# Tuning an antibody against a lipocalin-like protein

The target is a lipocalin-like domain-containing protein from Bacteroidota, possibly represented here by a single domain.

Target sequence: METKKNGYSAVMGGILAVWLMACSSGASVEGEWIEPVPGMEHLTQGISLQPDGKASSIHMATLQYESWKQEGDNLILTGKSIGNHQTLAFSDTLVIEKVTSDSLVLKRGSLRLKYAKRK

The binder, an antibody Fv, starts as: VH: EVQLLESGGGLVQPGGSLRLSCAASGFTFERFFMSWVRQAPGKGLEWVSAILSVLGFSYYADSVKGRFTISRDNSKNTLYLQMNSLRDEDTAVYYCAKDVDYDKSVWLSDWGQGTLVTVSS VL: DIQMTQSPSSLSASVGDRVTITCQASQDVKDSLNWYQQRPGKAPKLLIFETDKLHTGVPSRFSGSGSGTDFTFTISSLQPEDIATYYCQQGHGGQWTFGQGTKLEIK

Structure prediction before any mutation:
Amino acid sequence: METKKNGYSAVMGGILAVWLMACSSGASVEGEWIEPVPGMEHLTQGISLQPDGKASSIHMATLQYESWKQEGDNLILTGKSIGNHQTLAFSDTLVIEKVTSDSLVLKRGSLRLKYAKRK
Amino acid sequence: EVQLLESGGGLVQPGGSLRLSCAASGFTFERFFMSWVRQAPGKGLEWVSAILSVLGFSYYADSVKGRFTISRDNSKNTLYLQMNSLRDEDTAVYYCAKDVDYDKSVWLSDWGQGTLVTVSS
Amino acid sequence: DIQMTQSPSSLSASVGDRVTITCQASQDVKDSLNWYQQRPGKAPKLLIFETDKLHTGVPSRFSGSGSGTDFTFTISSLQPEDIATYYCQQGHGGQWTFGQGTKLEIK
């Protein structure tokens, strides 16, 4: 192992500083994300995004999320829709507009979906 | 205030076609499922079709499957029902309804006033 | 398919009476039972969702109860404007199945 050649990387401490600045670009999308049901704001619904790429729905009858992945600013959700004795697989791509420790904003076209982190 | 205004009903011969429209306002149309429900003269309510808010998946009652097509244009806040190969038993008032999907249930929170379709020779 | 059966098919009652309508599902629908009012010549209107929850603006004289397969809709004190046909509808598992309706008239 050429550990002394890796000392050149330590001399390039500016690379580490650039690296640390890049870490300010985003929080994880993982969590239980809820919103008020439109028109019935005393009820909540949403999406659970789990660390292993699994997903699940929170209080949604026909849209049952199963998994997620992130590719850049895209959140890709997959799952099944269940209605009238039929089950249909889906893949849905949303743009991550904002993610913080307590807020997630997803976008499809002009539609914004604003979630708060549960608990 | 939620408003749903159906149009496009009329008199048509068996085997003919009609396209119904439903103009929606007062809510974020794209966020909701939408349904068509019909009522034959003097009869009860019969669900016809639903279209999901996400991905545009559609469901149909067996009585209309293969003949009717539900669609939506979210940029125009408009729901459609294309009805082909119409039969006498399709004669009904057709209602547009805002469809709520919550927890383990669906229900129709708001309804239009309906448009009459008459299929007669 | 799940079938929904309402009882009675029709009834007459006086203003001020307590009115009860029942709805029976052929299979367990949990709490996924909704009630609609349709006044003569008008569109249906949601009254109660998920068994016992009043929709916004619905008078408190309307109520619902039940679970599983047996559900009840009640008007505690009948008013003249309550002349209508009432429908139950199950929404379990993404289904939209209506009962046949109950026609309510004022004596």
């Amino acid at each position: 192992m050429e550990t002394k050649k890796n000392g050149y990387s330590a001399v390039m401490g500016g690379i580490l500083a650039v690296w640390l600045m890049a870490c300010s670009s985003g929080a994880s999308v993982e969590g239980e994300w809820i919103e008020p049901v439109p028109g019935m704001e005393h009820l909540t619904q949403g999406i659970s995004l789990q660390p292993d790429g699994k997903a699940s729905s929170i209080h949604m009858a026909t849209l049952q999320y199963e998994s997620w992945k992130q590719e850049g600013d895209n959140l890709i959700l997959t799952g099944k829709s269940i209605g009238n004795h039929q089950t249909l697989a889906f893949s849905d791509t949303l743009v991550i507009e904002k993610v913080t420790s307590d807020s997630l904003v997803l976008k499809r076209g002009s539609l914004r979906l604003k979630y708060a982190k549960r608990k | 205030e939620v408003q749903l205004l159906e149009s496009g009903g009329g008199l048509v011969q068996p085997g003919g076609s009609l396209r119904l429209s439903c103009a929606a306002s007062g809510f974020t149309f794209e966020r909701f499922f939408m349904s068509w429900v019909r009522q034959a003269p003097g009869k009860g309510l019969e669900w016809v079709s639903a279209i999901l808010s996400v991905l545009g998946f559609s469901y149909y009652a067996d009585s209309v499957k293969g003949r009717f097509t539900i669609s939506r244009d979210n940029s125009k806040n408009t729901l459609y029902l294309q009805m082909n190969s119409l039969r006498d038993e399709d004669t009904a008032v057709y209602y547009c309804a805002k469809d709520v999907d919550y927890d383990k249930s669906v229900w129709l929170s708001d309804w239009g006033q309906g448009t009459l379709v008459t299929v007669s020779s | 398919d799940i079938q929904m059966t309402q009882s009675p098919s029709s009834l007459s009652a006086s203003v001020g009476d307590r009115v009860t309508i029942t709805c029976q599902a052929s299979q367990d629908v949990k709490d996924s039972l909704n009630w609609y009012q349709q006044r003569p010549g008008k569109a249906p209107k949601l009254l109660i969702f998920e068994t016992d929850k009043l929709h916004t603006g619905v008078p408190s004289r309307f109520s619902g109860s039940g679970s599983g397969t047996d559900f009840t809709f009640t008007i505690s004190s009948l008013q003249p404007e309550d002349i209508a046909t009432y429908y139950c509808q199950q929404g379990h598992g993404g289904q939209w199945t209506f009962g046949q309706g109950t026609k309510l008239e004022i004596k």

The site spans strands and loops. It includes a largely nonpolar stretch from Val37 to Leu43, the segment from His59 to Leu63, a region from Ser81 to Asp92, and nearby Glu35, Arg108, Leu111 and Leu113.

Binder residues carry H: for the heavy chain or L: for the light chain, and unprefixed residues belong to the target. Numbering runs sequentially along each chain. All structures and changes in binding described here are computed, not measured. Each trial mutates the incumbent, the best design so far, and is judged against it.

## Trial 1: H:T28V, H:L52I and H:S58W

Does the variant with H:T28V, H:L52I and H:S58W outperform the starting design at binding?

Prediction: No, it underperforms. Originally, H:Thr28 grazes Leu111, H:Leu52 lies lightly against Leu63 and Ser81, and H:Ser58 has no lasting contact. The variant cannot be placed reliably on the target, so its contacts are unknown and no single mutation can be blamed.

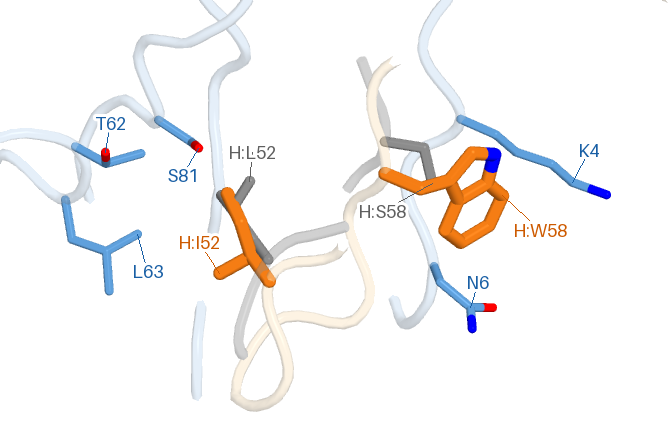
H:L52I and H:S58W with Thr62, Leu63 and Ser81, showing old side chains in gray, new ones in orange and target residues in blue. Each close-up shows one of several predicted models, with close polar atoms joined by dashes; the description keeps to bonds found in a majority of the models.

## Trial 2: H:Y102L

Does H:Y102L bring about stronger binding than the incumbent's?

Prediction: No, binding weakens. In CDR-H3, H:Tyr102 rests against Val37, Leu43 and His59 and hydrogen-bonds to the Thr44 backbone. With leucine, no dependable pose emerges. Leucine is still hydrophobic, which suggests that this spot needs the reach and flat face of the ring, and perhaps its hydroxyl.

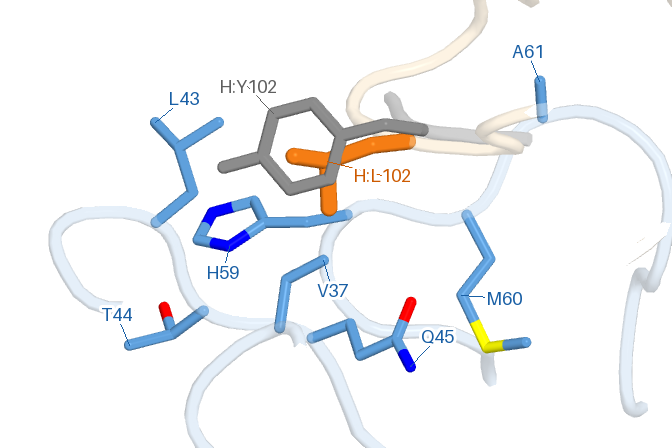
H:Y102L with Val37, Leu43, Thr44 and His59.

## Trial 3: H:F32I

Might the H:F32I variant be expected to bind the target more poorly?

Prediction: No; it should bind far better, and it becomes the incumbent. This CDR-H1 position sits against Pro38 with either side chain. Elsewhere, H:Arg31 reaches Pro38, the H:Val54 backbone hydrogen-bonds to Arg108, and H:Tyr59 meets Ile82. H:Glu30 and H:Arg31 leave Leu111, and H:Phe33 leaves Leu63. The smaller, branched isoleucine may let the loop settle more comfortably against the proline.

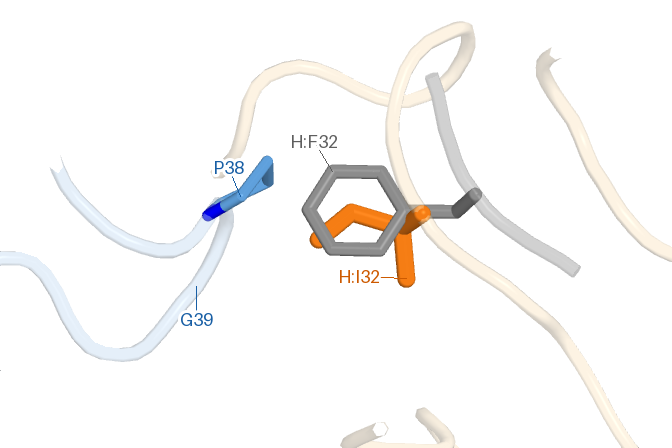
H:F32I with Pro38 and Gly39.

## Trial 4: H:F33W and L:Q95W

Does the variant with H:F33W and L:Q95W outperform the incumbent?

Prediction: No, it should bind less well. H:Phe33 only brushes Thr62, and tryptophan adds just a faint touch on Ser81. In CDR-L3, L:Trp95 preserves the glutamine's packing and hydrogen bonding with His85 and also lies against Asn84. These contacts do not explain the decline, but they show that a wider footprint need not help.

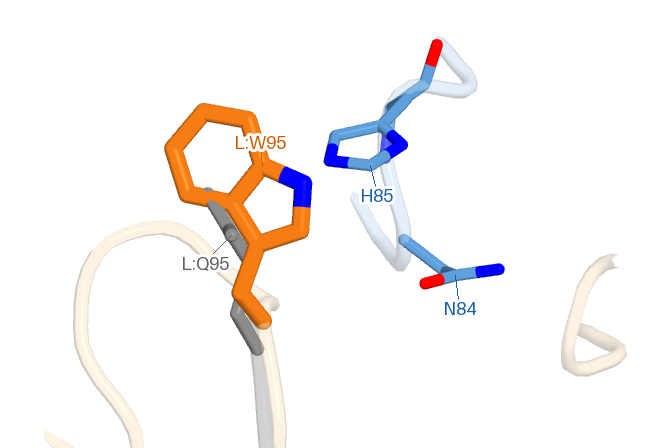
L:Q95W with Asn84 and His85.

## Trial 5: H:S58A

Does H:S58A bring about stronger binding?

Prediction: No; binding roughly matches that of the incumbent, which stays. Neither serine nor alanine at this CDR-H2 position holds a contact with the target, so the hydroxyl seems dispensable. A hydrogen bond from L:Asp1 to His85 disappears without evident cost.

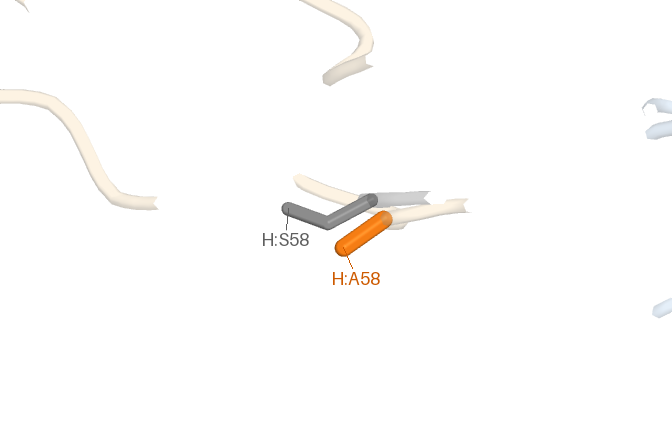
H:S58A, with no target residue near enough to draw.

## Trial 6: H:L52N, H:F57I and H:W107F

Might H:L52N, H:F57I and H:W107F together be expected to weaken binding?

Prediction: No; binding should improve, and all three are carried forward. In CDR-H2, position 52 remains a marginal contact, while H:Ile57 keeps Ser81 but gives up the phenylalanine's hold on Leu88 and Phe90. In CDR-H3, H:Phe107 covers Met40 as tryptophan did.

Nearby, H:Val54 gains Leu63, and H:Asp101 hydrogen-bonds to that residue's backbone. H:Asp103 trades a backbone bond with Ala61 for packing against His59, and H:Tyr59 leaves Gln86. Less bulk may let the loops sit closer to the His59 to Leu63 segment, though the credit cannot be divided.

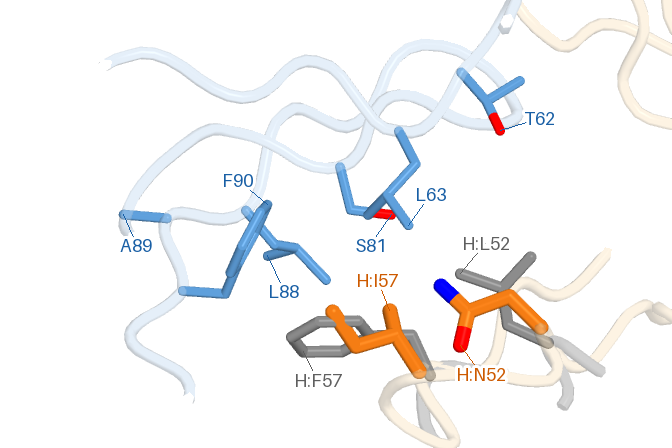
H:F57I and H:L52N with Leu63, Ser81, Leu88 and Phe90.

## Trial 7: H:S105E and H:F107I

Does the variant with H:S105E and H:F107I outperform the incumbent at binding?

Prediction: No, they perform alike, and neither mutation is kept. H:Glu105 skims Ala61 just as serine does, and H:Ile107 takes over the contact with Met40. That flexible, nonpolar methionine apparently accepts either an aliphatic or an aromatic partner.

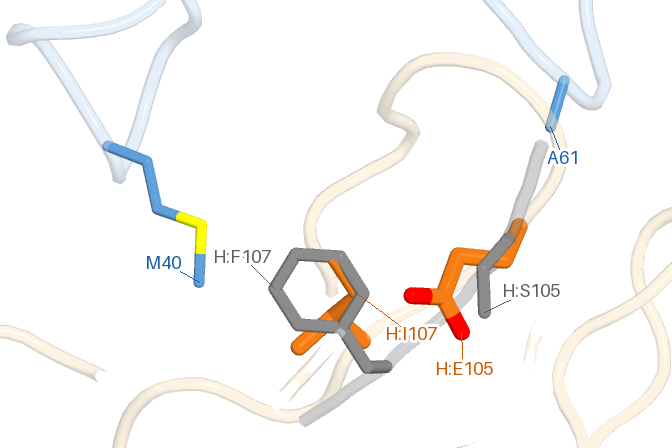
H:F107I and H:S105E with Met40 and Ala61.

## Trial 8: L:Q95G

Does L:Q95G bring about stronger binding than the incumbent's?

Prediction: No, weaker binding results. L:Gln95 lies against His85 and hydrogen-bonds to it, whereas glycine offers only a backbone bond to Asn84. Neighboring L:Gly94 loses its own backbone bond to Asn84, and heavy-chain contacts shift. Removing the side chain and loosening CDR-L3 probably both contribute.

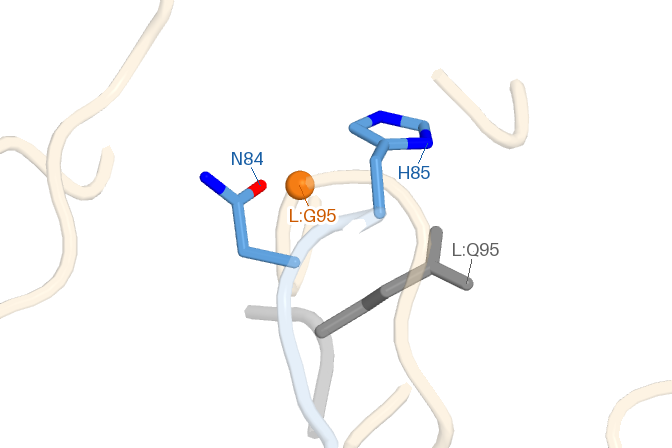
L:Q95G with Asn84 and His85, the old binder laid onto the new pose.

## Trial 9: H:S105Y and L:Q95K

Might the variant with H:S105Y and L:Q95K bind more poorly?

Prediction: Yes, much poorer binding is expected. H:Tyr105, like serine, hardly reaches Ala61, and L:Lys95 retains both packing and hydrogen bonding with His85. H:Asp101 loses its bond to the Leu63 backbone. The added bulk or positive charge may be unwelcome, but the contacts scarcely account for so large a drop.

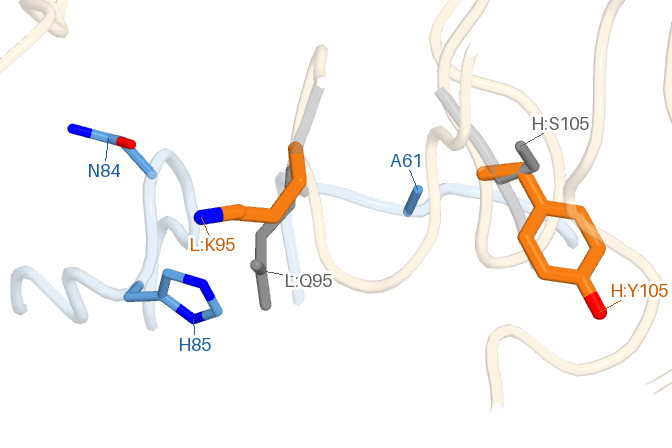
L:Q95K and H:S105Y with Ala61, Asn84 and His85.

## Trial 10: H:F33L and H:V106T

Does the variant with H:F33L and H:V106T outperform the incumbent?

Prediction: No, it underperforms. H:Leu33 loses the phenylalanine's light touch on Thr62, while H:Thr106 grazes Thr62 as valine does. H:Asn52 gains contacts with Thr62 and Leu63, but H:Val54 lets go of Arg108, and H:Leu55 leaves Phe90 and Asp92. The original residues may matter mainly by supporting the binder's loops.

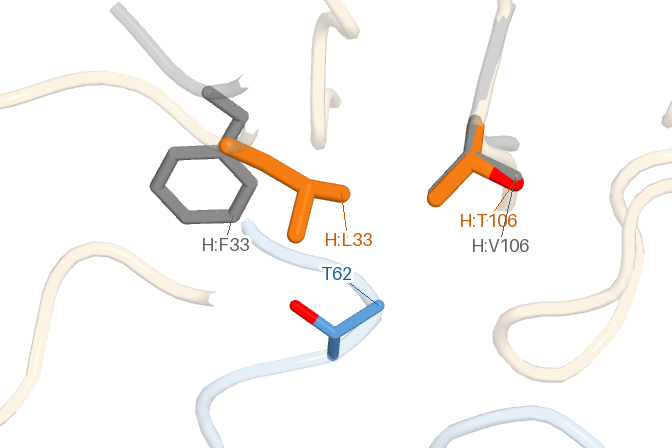
H:F33L and H:V106T with Thr62.

## Trial 11: H:V54M

Does H:V54M bring about stronger binding?

Prediction: No; binding is about the same, so valine stays. H:Val54 nestles against Leu63, while the longer methionine reaches Arg108, Leu111 and Leu113 instead. Both keep the backbone hydrogen bond to Arg108. Exchanging one largely hydrophobic patch for another appears to be an even trade.

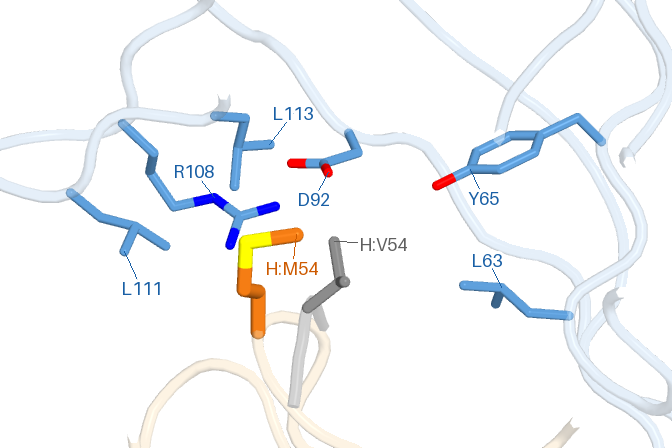
H:V54M with Leu63, Arg108, Leu111 and Leu113.

## Trial 12: H:Y102I, L:F49Y and L:G94A

Might H:Y102I, L:F49Y and L:G94A together be expected to weaken binding?

Prediction: Yes, binding should be far poorer. H:Ile102 keeps Leu43 but loses Val37 and His59. In the framework, L:Tyr49 also keeps Leu43 but leaves Met40. L:Ala94 preserves the backbone bond to Asn84 and adds contacts with Gly83 and His85. Given the H:Y102L result, losing the ring at 102 is the likeliest cause, although this trial does not isolate it.

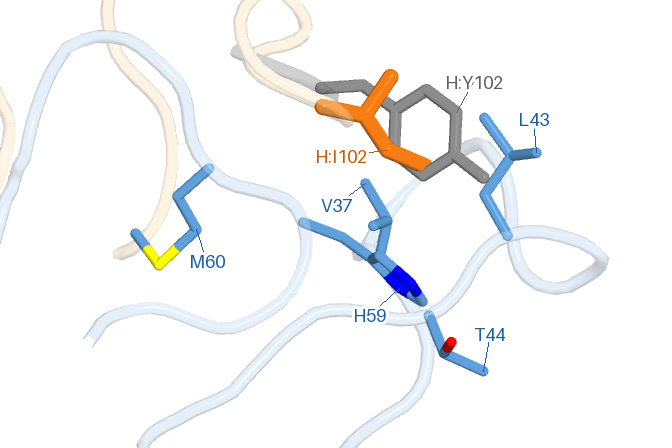
H:Y102I with Val37, Leu43 and His59.

## Trial 13: H:Y59I, H:S105M and L:G94Q

Does the variant with H:Y59I, H:S105M and L:G94Q outperform the incumbent at binding?

Prediction: No, it falls far behind. H:Tyr59 hydrogen-bonds to Ser81 and lies over Ile82 and Gly83. Isoleucine, which has no hydroxyl, contacts only Gly83 and Asn84. H:Met105 stays marginal at Ala61, while L:Gln94 keeps the Asn84 bond and also engages His85. The lost tyrosine is a plausible cause, but the other mutations may contribute.

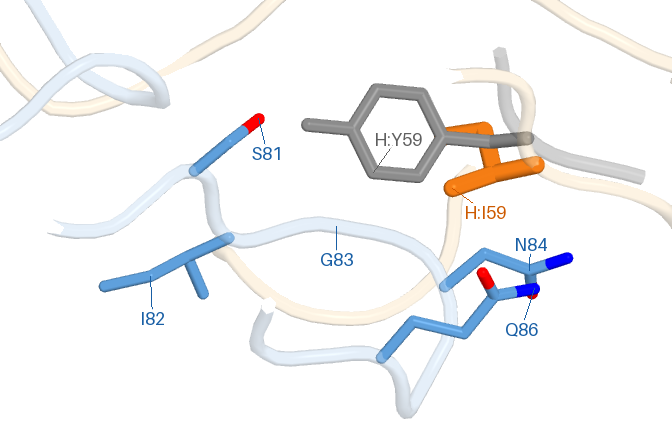
H:Y59I with Ser81, Ile82, Gly83 and Asn84.

## Trial 14: H:V54T, H:S105D and L:G94R

Do H:V54T, H:S105D and L:G94R bring about stronger binding?

Prediction: No, binding weakens. The more polar H:Thr54 loses Leu63 and the hydrogen bond to Arg108, which it now only brushes. H:Asp105 remains at the fringe of Ala61. L:Arg94 keeps the Asn84 bond and extends over Thr62, Ile82 and Gly83, while H:Asp101 loses its bond to Leu63. The arginine's added surface seemingly cannot offset the losses around Leu63, and may contribute to them.

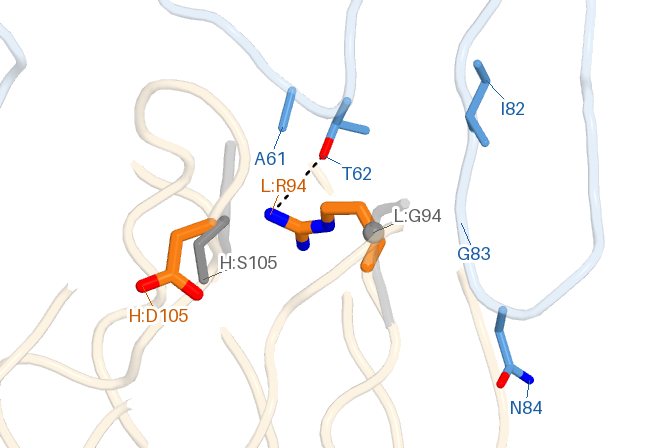
L:G94R and H:S105D with Ala61, Thr62, Ile82, Gly83 and Asn84.

## Trial 15: H:V100N and L:K30G

Might the variant with H:V100N and L:K30G be expected to bind more poorly?

Prediction: No; it should bind better, and both mutations are kept. In CDR-H3, H:Val100 presses on Met40, whereas asparagine only skims Val37, Pro38 and Met40. Position 30 of CDR-L1 makes no sustained contact as either lysine or glycine. Elsewhere, H:Arg31 moves from Pro38 to Leu111, and H:Val54 gives up its Arg108 bond while gaining Phe90 and Asp92. The contacts offer no clear reason for the gain, which could come from either mutation.

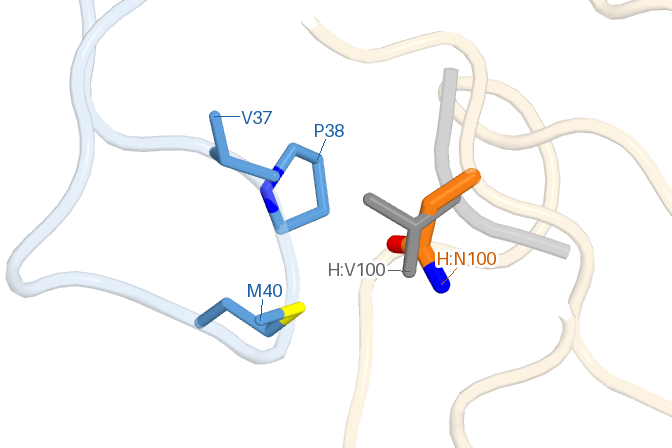
H:V100N with Val37, Pro38 and Met40.

## The resulting design

The best design carries H:F32I, H:L52N, H:F57I, H:V100N, H:W107F and L:K30G. It is predicted to bind far better than the starting design, with a confidently modelled interface.

Final sequence: VH: EVQLLESGGGLVQPGGSLRLSCAASGFTFERIFMSWVRQAPGKGLEWVSAINSVLGISYYADSVKGRFTISRDNSKNTLYLQMNSLRDEDTAVYYCAKDNDYDKSVFLSDWGQGTLVTVSS VL: DIQMTQSPSSLSASVGDRVTITCQASQDVGDSLNWYQQRPGKAPKLLIFETDKLHTGVPSRFSGSGSGTDFTFTISSLQPEDIATYYCQQGHGGQWTFGQGTKLEIK

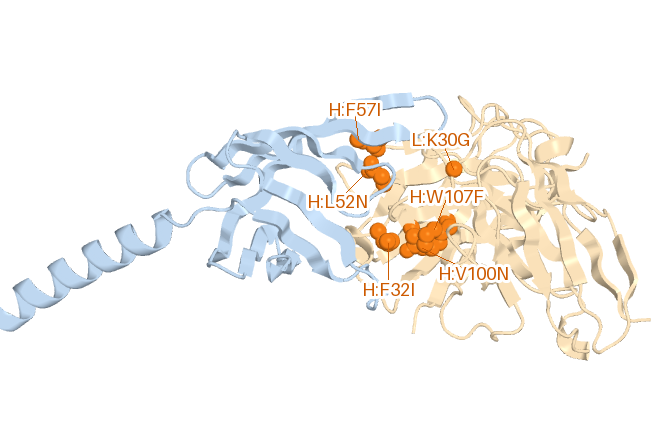
The whole final complex, with the target in pale blue, the binder in pale orange and side chains that differ from the start as orange spheres.

## What this target wants from a binder

The predictions favor tyrosine at H:102, spanning Val37, Leu43 and His59. With less direct evidence, they also favor H:Tyr59, whose hydroxyl meets Ser81. The clearest gain comes from a compact hydrophobic residue, H:Ile32, against Pro38. Nonpolar side chains suit H:54 near Leu63 and H:107 against Met40, with some freedom of shape. Smaller residues at H:57 and H:107 are favored in combination with H:Asn52, as is the pairing of H:Asn100 with L:Gly30.

The modelled interface also relies on polar contacts that no mutation tests directly. H:Arg31 forms a salt bridge with Glu35, H:Asp101 hydrogen-bonds along Ala61 to Leu63, and the H:Asp103 backbone pairs with that of His59.

Near Asn84 and His85, the predictions favor keeping L:Gly94 and L:Gln95, and they likewise favor retaining H:Phe33. Every variant replacing one of these fares worse, though only L:Q95G is tested alone. Above all, they argue against swapping the interface tyrosines for aliphatic residues, or adding bulk simply to touch more of the target.